Side-chain substitutions in a minibinder against RimM

The binder covered a largely hydrophobic surface of ribosome maturation factor RimM from Leptotrichiaceae, formed mostly by loops and strands toward the end of the target chain and interspersed with polar and charged groups. All structures and binding outcomes described here were predicted by computation, and none was measured.

Target sequence: MSDVYYVGHITTTHKLMGAVKISTSFPILEDIVGKRVIASKNDNIKILFVKKVEGFNGKRAIISFNEINGIDDAKEIIDADISIRKDLVPEYEEEKSIIGYKVLNFNKSIGQVVDVMENKAQDILVVKGEKEILIPFIDVFVKEIDDEREEIQVELIEGML

Starting sequence of the 76-residue minibinder: MRKLKKIFKAKLALKEMLKALKKGEIRVVFEDEDYKVSFDPKKFELTIEYPNGDKVIMRWYKEDGKVKAKVKEEKN

Here is the predicted structure of the unmutated complex.
């Protein structure tokens, strides 16, 4: 489904009445209350109404659904991925992926972003041109991101190239 | 997300790194409420430290005439 946002991943049951724990970084998680979501596990798809979101801390939350009212039903959706239709959260704009962007060091092309190493503390750009170049994704080095031109301007010192 | 204060501080950071290279001394080259960056010119090593004490340490070195980088995390 190309018109959905990924919301999160159901990790385990929570208590006995059908609530589940979800691993999620969806910034507007609490805005999904009262809306339909898509639970996908293997080749099985369920549509669930979000009844309540509790304890969201930016990484995890407790979610309950109208259709899931006991621990046996909750167990069936463990490991499901949760998605929501984009038209149900029209104010939300997901960040564009920068994979494939041209990287310019002082206006000179040094390659393209082929990966972003997502460490817990710091993302690192992996740029591939004539060689592989690793750039910490911080404002010290990353000066401008132009989504229209799909270009990233960086300013590096000798020794990093 | 970029803030105007952060952009201004980040422009100064490159000059501080170049100064560290000229003097051969470790320097704090950037610091705000989000992170602190220090640069060791002898090791050619950058340390990014976060408020929770986590660090990312990145070192550039030459191997067979090519520049490579090594990344290490230290968790608090």
């Amino acid at each position: 489904m190309s018109d959905v946002y990924y919301v999160g991943h159901i990790t385990t049951t929570h208590k006995l009445m059908g609530a589940v724990k979800i691993s999620t970084s969806f910034p507007i998680l609490e805005d999904i209350v009262g809306k339909r979501v898509i639970a996908s596990k293997n080749d099985n798809i369920k549509i669930l109404f979000v009844k309540k979101v509790e304890g969201f801390n930016g990484k995890r939350a407790i979610i309950s659904f109208n259709e899931i009212n006991g621990i046996d039903d909750a167990k069936e959706i463990i490991d499901a991925d949760i998605s929501i239709r984009k038209d149900l959260v029209p104010e939300y704009e997901e960040e564009k992926s920068i994979i494939g962007y041209k990287v310019l060091n002082f206006n000179k092309s040094i390659g393209q972003v082929v990966d972003v190493m997502e460490n817990k503390a710091q993302d690192i750009l992996v740029v591939k041109g004539e060689k592989e170049i690793l750039i910490p994704f911080i404002d010290v080095f990353v000066k401008e991101i132009d989504d229209e031109r799909e270009e990233i301007q960086v300013e590096l010192i000798e020794g990093m190239l | 997300m970029r803030k105007l204060k952060k952009i201004f501080k980040a422009k100064l950071a490159l000059k501080e790194m170049l100064k560290a290279l000229k003097k051969g001394e470790i320097r704090v080259v950037f610091e705000d409420e989000d992170y602190k960056v220090s640069f060791d010119p002898k090791k050619f090593e950058l340390t990014i430290e976060y408020p929770n004490g986590d660090k990312v340490i990145m070192r550039w070195y030459k191997e067979d005439g090519k520049v490579k980088a090594k990344v290490k995390e230290e968790k608090n």

Each candidate was made from, and compared with, the best design up to that point, called the parent sequence. Substitutions were always in the binder and were carried forward only where stated.

1. Versus the parent sequence, the Asp54→Lys candidate was predicted to bind about equally well. Aspartate, on the binder's fourth strand, had no lasting contact with the target, and lysine only grazed target Ala121, which may explain why reversing the charge mattered little.

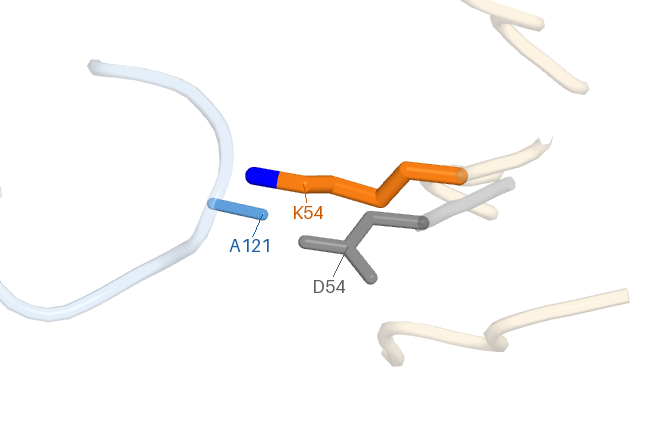
Asp54→Lys beside target Ala121, with the old side chain in gray, the new one in orange and the target in blue. Throughout, dashed lines are the polar contacts of just the one model drawn; the text goes by what most predictions agree on, which may be fewer bonds.

2. The thing to know about Ala10→Asn is that it weakened the predicted interaction. Alanine, in the binder's first helix, rested against target Asp139 and hydrogen-bonded through its backbone to target Lys143. Asparagine kept the bond but lost the packing, and perhaps was too large to sit comfortably there.

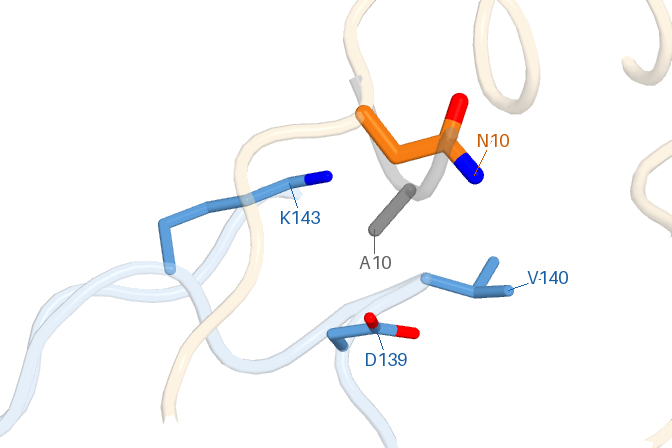
Ala10→Asn with target Asp139, Val140 and Lys143.

3. The computed effect of Ala10→Trp was reduced target engagement. No reliable bound arrangement emerged, so the new contacts were unknown. A bulky indole plausibly could not fit where the binder's backbone approached target Lys143.

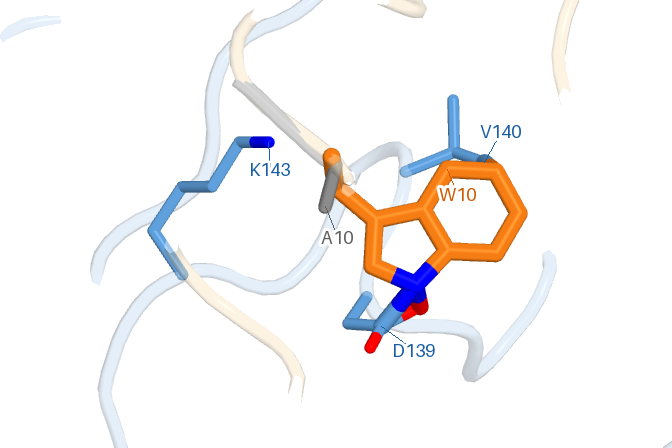
Ala10→Trp with target Asp139, Val140 and Lys143.

4. Taken on its own, Ala10→Ser appeared neutral for predicted binding. Serine kept the backbone bond to target Lys143, and binder Leu4 gained contact with target Phe137. Like asparagine, serine lost the packing against target Asp139, so size seemed a better explanation for their different outcomes than that contact.

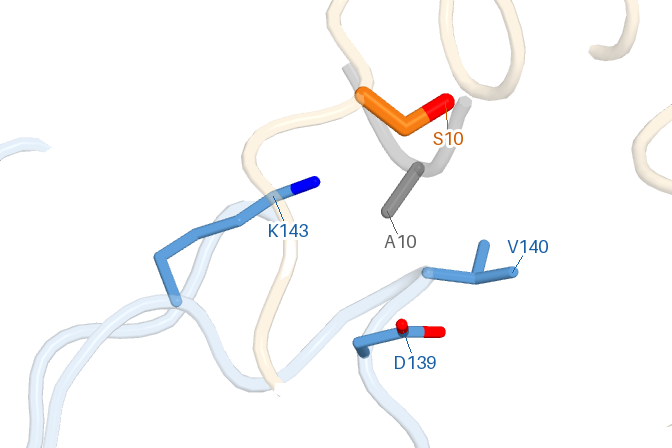
Ala10→Ser with target Asp139, Val140 and Lys143.

5. Compared with the parent sequence, Met17→Tyr gave a far weaker predicted binder. Methionine had reached from the first helix to target Phe141 and Ile157, whereas the tyrosine candidate could not be placed with confidence. A flexible, nonpolar chain probably suited this hydrophobic spot better than a rigid ring bearing a hydroxyl.

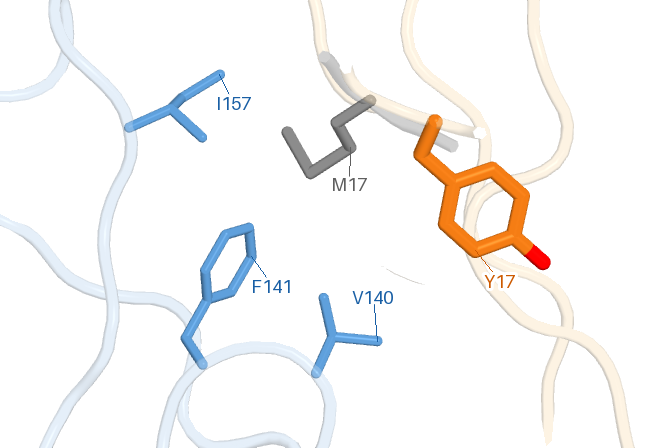
Met17→Tyr laid onto the parent's pose, with target Val140, Phe141 and Ile157.

6. The main point about Val56→Phe is that it strengthened the modelled interaction. On the fourth strand, valine had touched target Ala121 and Gln122, while phenylalanine lay against Gln122 and Ile124. The ring's longer reach to a hydrophobic partner was the likely benefit. This candidate became the parent sequence.

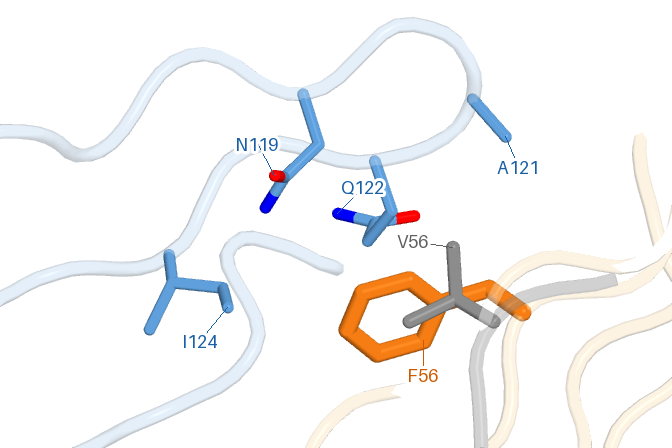
Val56→Phe with target Asn119, Ala121, Gln122 and Ile124.

7. With Phe56→Ile, predicted engagement fell. Isoleucine met target Asn119 in place of Gln122 and Ile124, suggesting that a short, branched side chain could not replace the ring. Binder Lys6 also lost its salt bridge to target Asp139, and binder Trp60 and Glu73 lost hydrogen bonds to the target backbone.

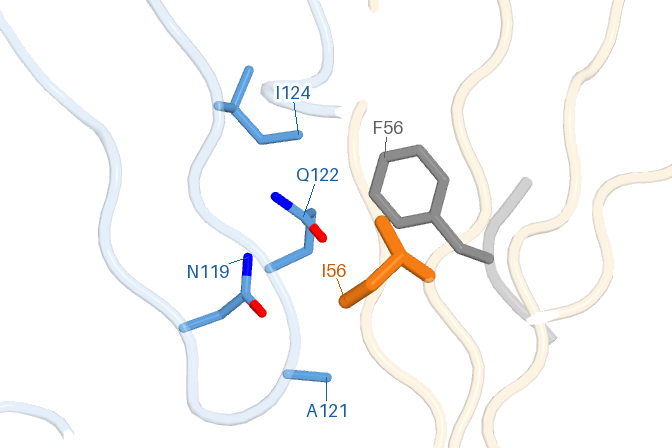
Phe56→Ile with target Asn119, Ala121, Gln122 and Ile124.

8. Taken together, Phe44→Tyr and Tyr50→Gln appeared to disfavor predicted binding strongly. On the binder's third strand, Phe44 had covered target Ile157 and Gly159, while Tyr50 had leaned on target Ala121 and hydrogen-bonded to its backbone and to target Gln122. No dependable complex was obtained. Either the added hydroxyl or the lost ring could have been responsible.

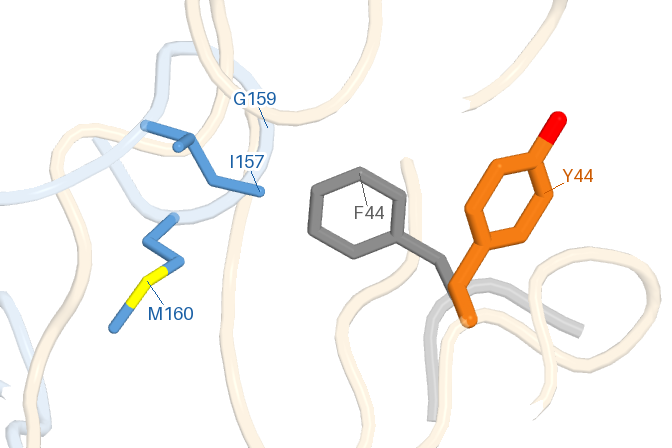
Phe44→Tyr laid onto the parent's pose, with target Ile157, Gly159 and Met160.

9. Against the parent sequence, the Phe39→Val candidate was expected to bind far more weakly. The second-strand ring had touched target Ile157, but valine made no steady contact. Binder Leu14 lost that same partner, among other changes, suggesting that the shorter side chain loosened a shared hydrophobic cluster.

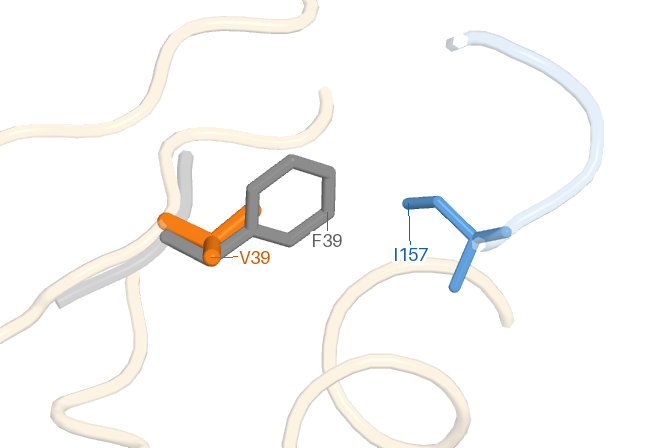
Phe39→Val with target Ile157.

10. What mattered about Tyr35→Phe with Trp60→Met was that the pair greatly weakened the computed interaction. Binder Tyr35 had contacted target Ile138 and hydrogen-bonded to Asp139, while binder Trp60 had contacted target Pro136 and Met160 and bonded to the backbone of Leu134. The substitutions removed both donor groups and left the binding geometry uncertain, but this candidate could not separate their effects.

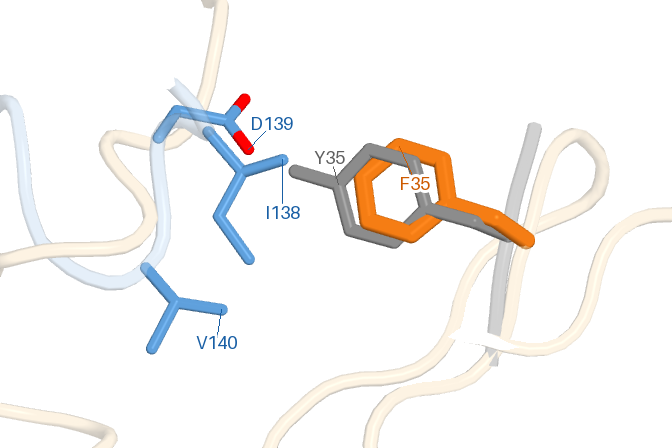
Tyr35→Phe laid onto the parent's pose, with target Ile138, Asp139 and Val140.

11. After Arg59→Glu, predicted engagement was comparable to that of the parent sequence. Neither side chain at this fourth-strand position held a contact with the target, so the reversed charge presumably had little to act on.

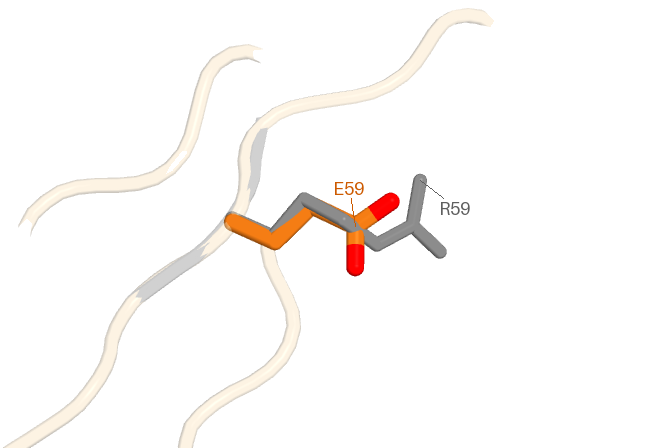
Arg59→Glu, with no target residue near enough to draw.

12. As a pair, Ile7→Ser and Phe8→Glu appeared to favor predicted binding. Neither original residue, where the opening loop joined the first helix, had steadily touched the target. Binder Ser7 only brushed target Asp139, and Glu8 made no lasting contact. Elsewhere, binder Met1 gained target Ile98 and Phe137, and binder Leu4 also reached Phe137, although binder Lys6, Trp60 and Glu73 lost polar links. The loop may have settled differently, but neither substitution could be credited alone. Both were carried forward.

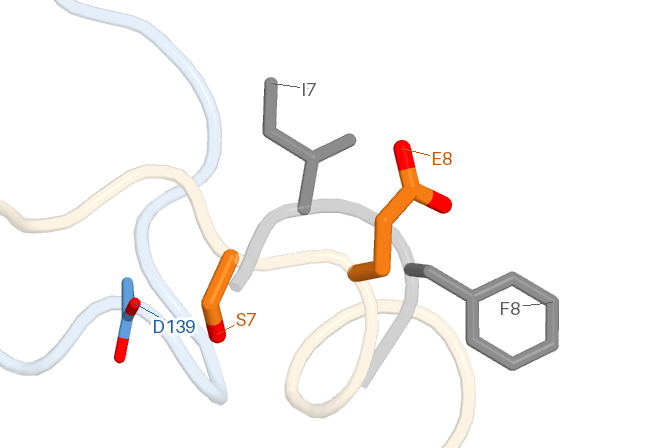
Ile7→Ser and Phe8→Glu with target Asp139.

13. Versus the new parent sequence, Val67→Ile was predicted to give about as good a binder. Both side chains lay against target Met160 and Leu161 from the fifth strand, and the extra carbon found no new partner.

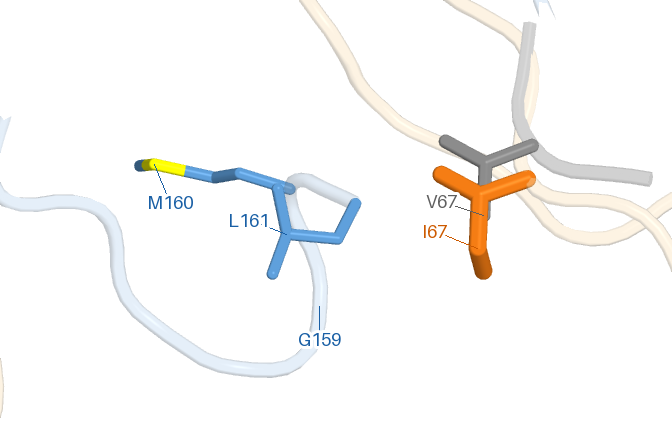
Val67→Ile with target Gly159, Met160 and Leu161.

14. The thing to note about Arg2→Asn with Ala10→Tyr is that they weakened the predicted interaction. Binder position 2 lost its backbone bond to target Asp123. Tyrosine kept the bond to target Lys143, touched Asp139 and Val140, and hydrogen-bonded to Asp139. However, binder Tyr35 lost its own bond to that aspartate, and binder Leu4 left target Phe137 and Ile145. The large ring may have displaced its neighbors, though its role was not isolated.

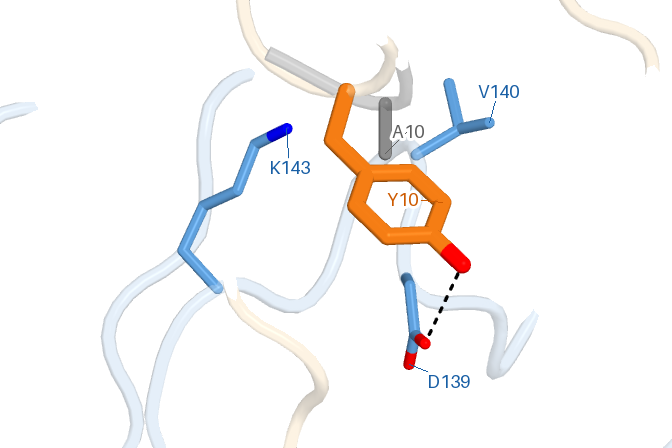
Ala10→Tyr with target Asp139, Val140 and Lys143.

15. The modelled effect of Trp60→Val was a steep fall in engagement. Tryptophan had spanned target Pro136 and Met160 from the fourth strand. With valine, probably too short to cover that nonpolar surface, the binder had no well-defined placement.

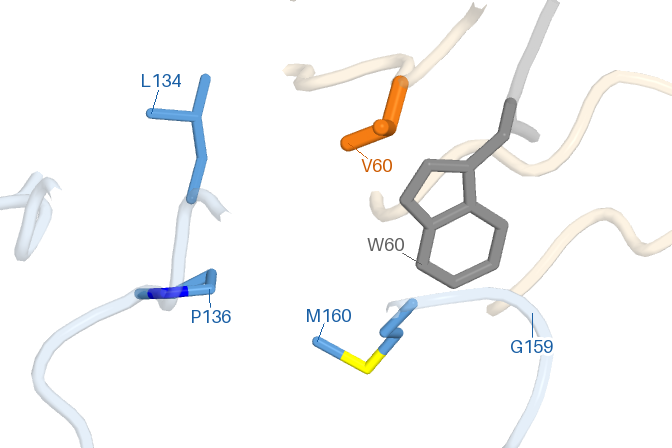
Trp60→Val with target Leu134, Pro136, Gly159 and Met160.

16. By itself, Val67→Ser appeared neutral for computed binding. Serine exchanged valine's packing against target Met160 and Leu161 for a hydrogen bond to the Leu161 backbone. Either the trade was roughly even or this position contributed little.

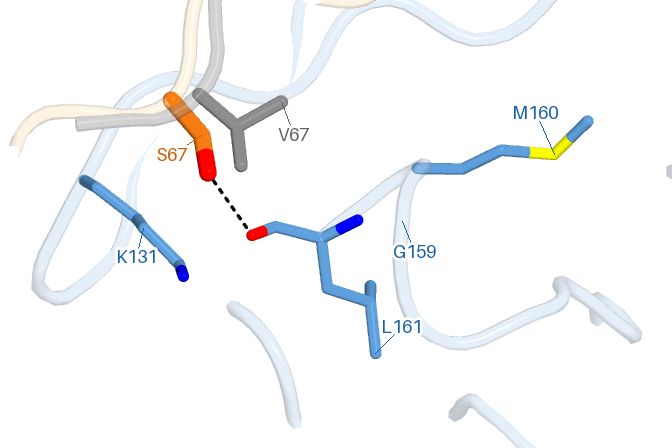
Val67→Ser with target Lys131, Gly159, Met160 and Leu161.

17. Relative to the parent sequence, the candidate with Leu4→Ile and Ala10→Ser was expected to bind similarly. In the opening loop, isoleucine retained target Phe137, Val142 and Ile145 while exchanging Ile138 for Asp139. Serine preserved alanine's contacts with target Asp139 and Lys143, consistent with both changes being conservative.

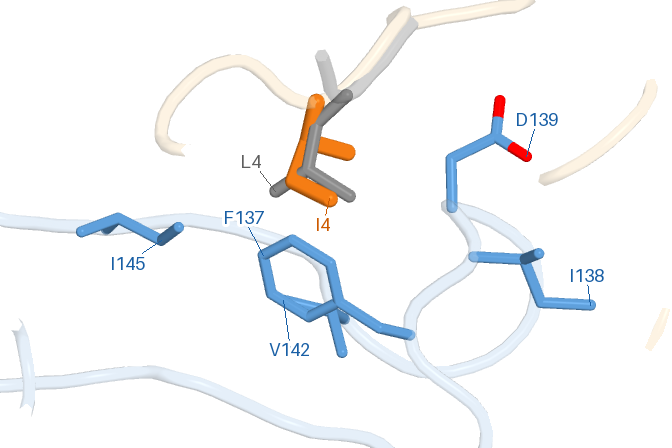
Leu4→Ile with target Phe137, Ile138, Asp139, Val142 and Ile145.

18. The point to remember about Trp60→Met is that it greatly weakened the predicted interaction, even with binder Tyr35 intact. Methionine still reached target Met160, but both it and binder Phe56 lacked the earlier contact with target Pro136. As with valine, hydrophobicity seemed insufficient without the broad indole.

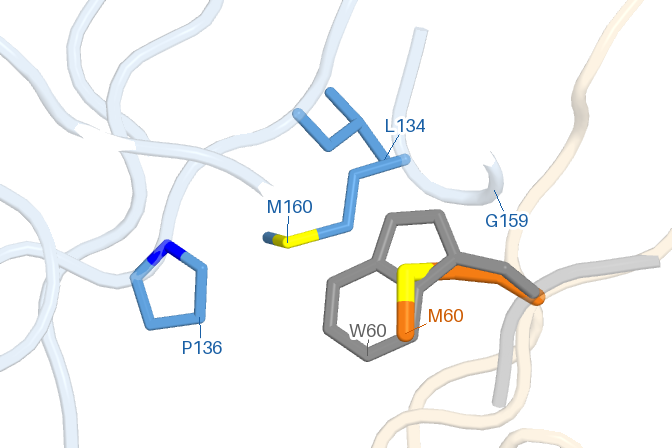
Trp60→Met with target Leu134, Pro136, Gly159 and Met160.

19. With Lys75→Leu, predicted engagement improved. Lysine in the binder's tail had placed a positive charge near target Lys120. Leucine nestled against that residue, probably replacing repulsion with nonpolar contact. Binder Arg2 also gained contacts with target Asn57, and binder Leu14 with target Leu156, while binder Tyr50 lost its bond to the backbone of target Ala121. The substitution was kept.

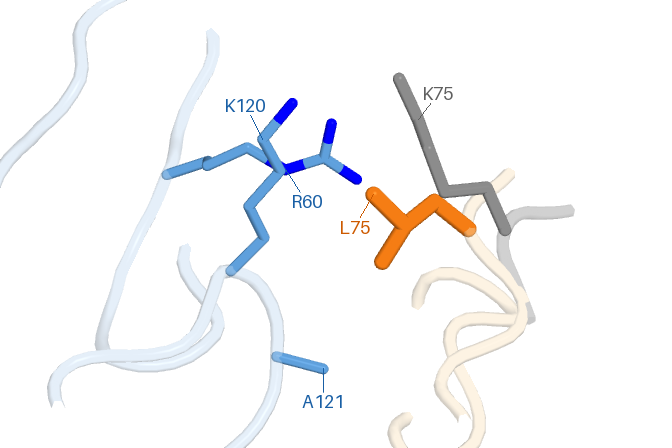
Lys75→Leu with target Arg60, Lys120 and Ala121, the old binder laid onto the new pose.

Candidate 19 was the best design overall. It carried Ile7→Ser, Phe8→Glu, Val56→Phe and Lys75→Leu, had a confidently modelled interface, and was predicted to bind far better than the starting design.

Final sequence: MRKLKKSEKAKLALKEMLKALKKGEIRVVFEDEDYKVSFDPKKFELTIEYPNGDKFIMRWYKEDGKVKAKVKEELN

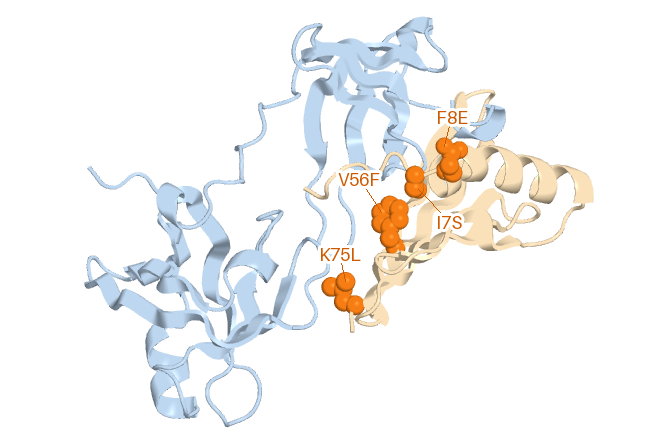
The final complex, with the target in pale blue, the binder in pale orange and side chains that differ from the start as orange spheres.

Against this target, the predictions favored large nonpolar side chains matched in shape to the surface: binder Met17 against target Phe141 and Ile157, binder Phe39 against that same isoleucine, binder Phe56 over target Gln122 and Ile124, and binder Trp60 by target Met160. Binder Tyr35, Phe44 and Tyr50 also lined the interface, but were changed only in pairs, so their individual importance remained unsettled.

Elsewhere in the binder, the predictions favored a small alanine or serine at position 10, leucine over lysine at position 75, and serine with glutamate at positions 7 and 8. Positions 54, 59 and 67 tolerated the substitutions tried. The changes to avoid, by these predictions, were added bulk at position 10, tyrosine at 17, loss of the aromatic ring at 39, 56 or 60, and a positive charge beside target Lys120.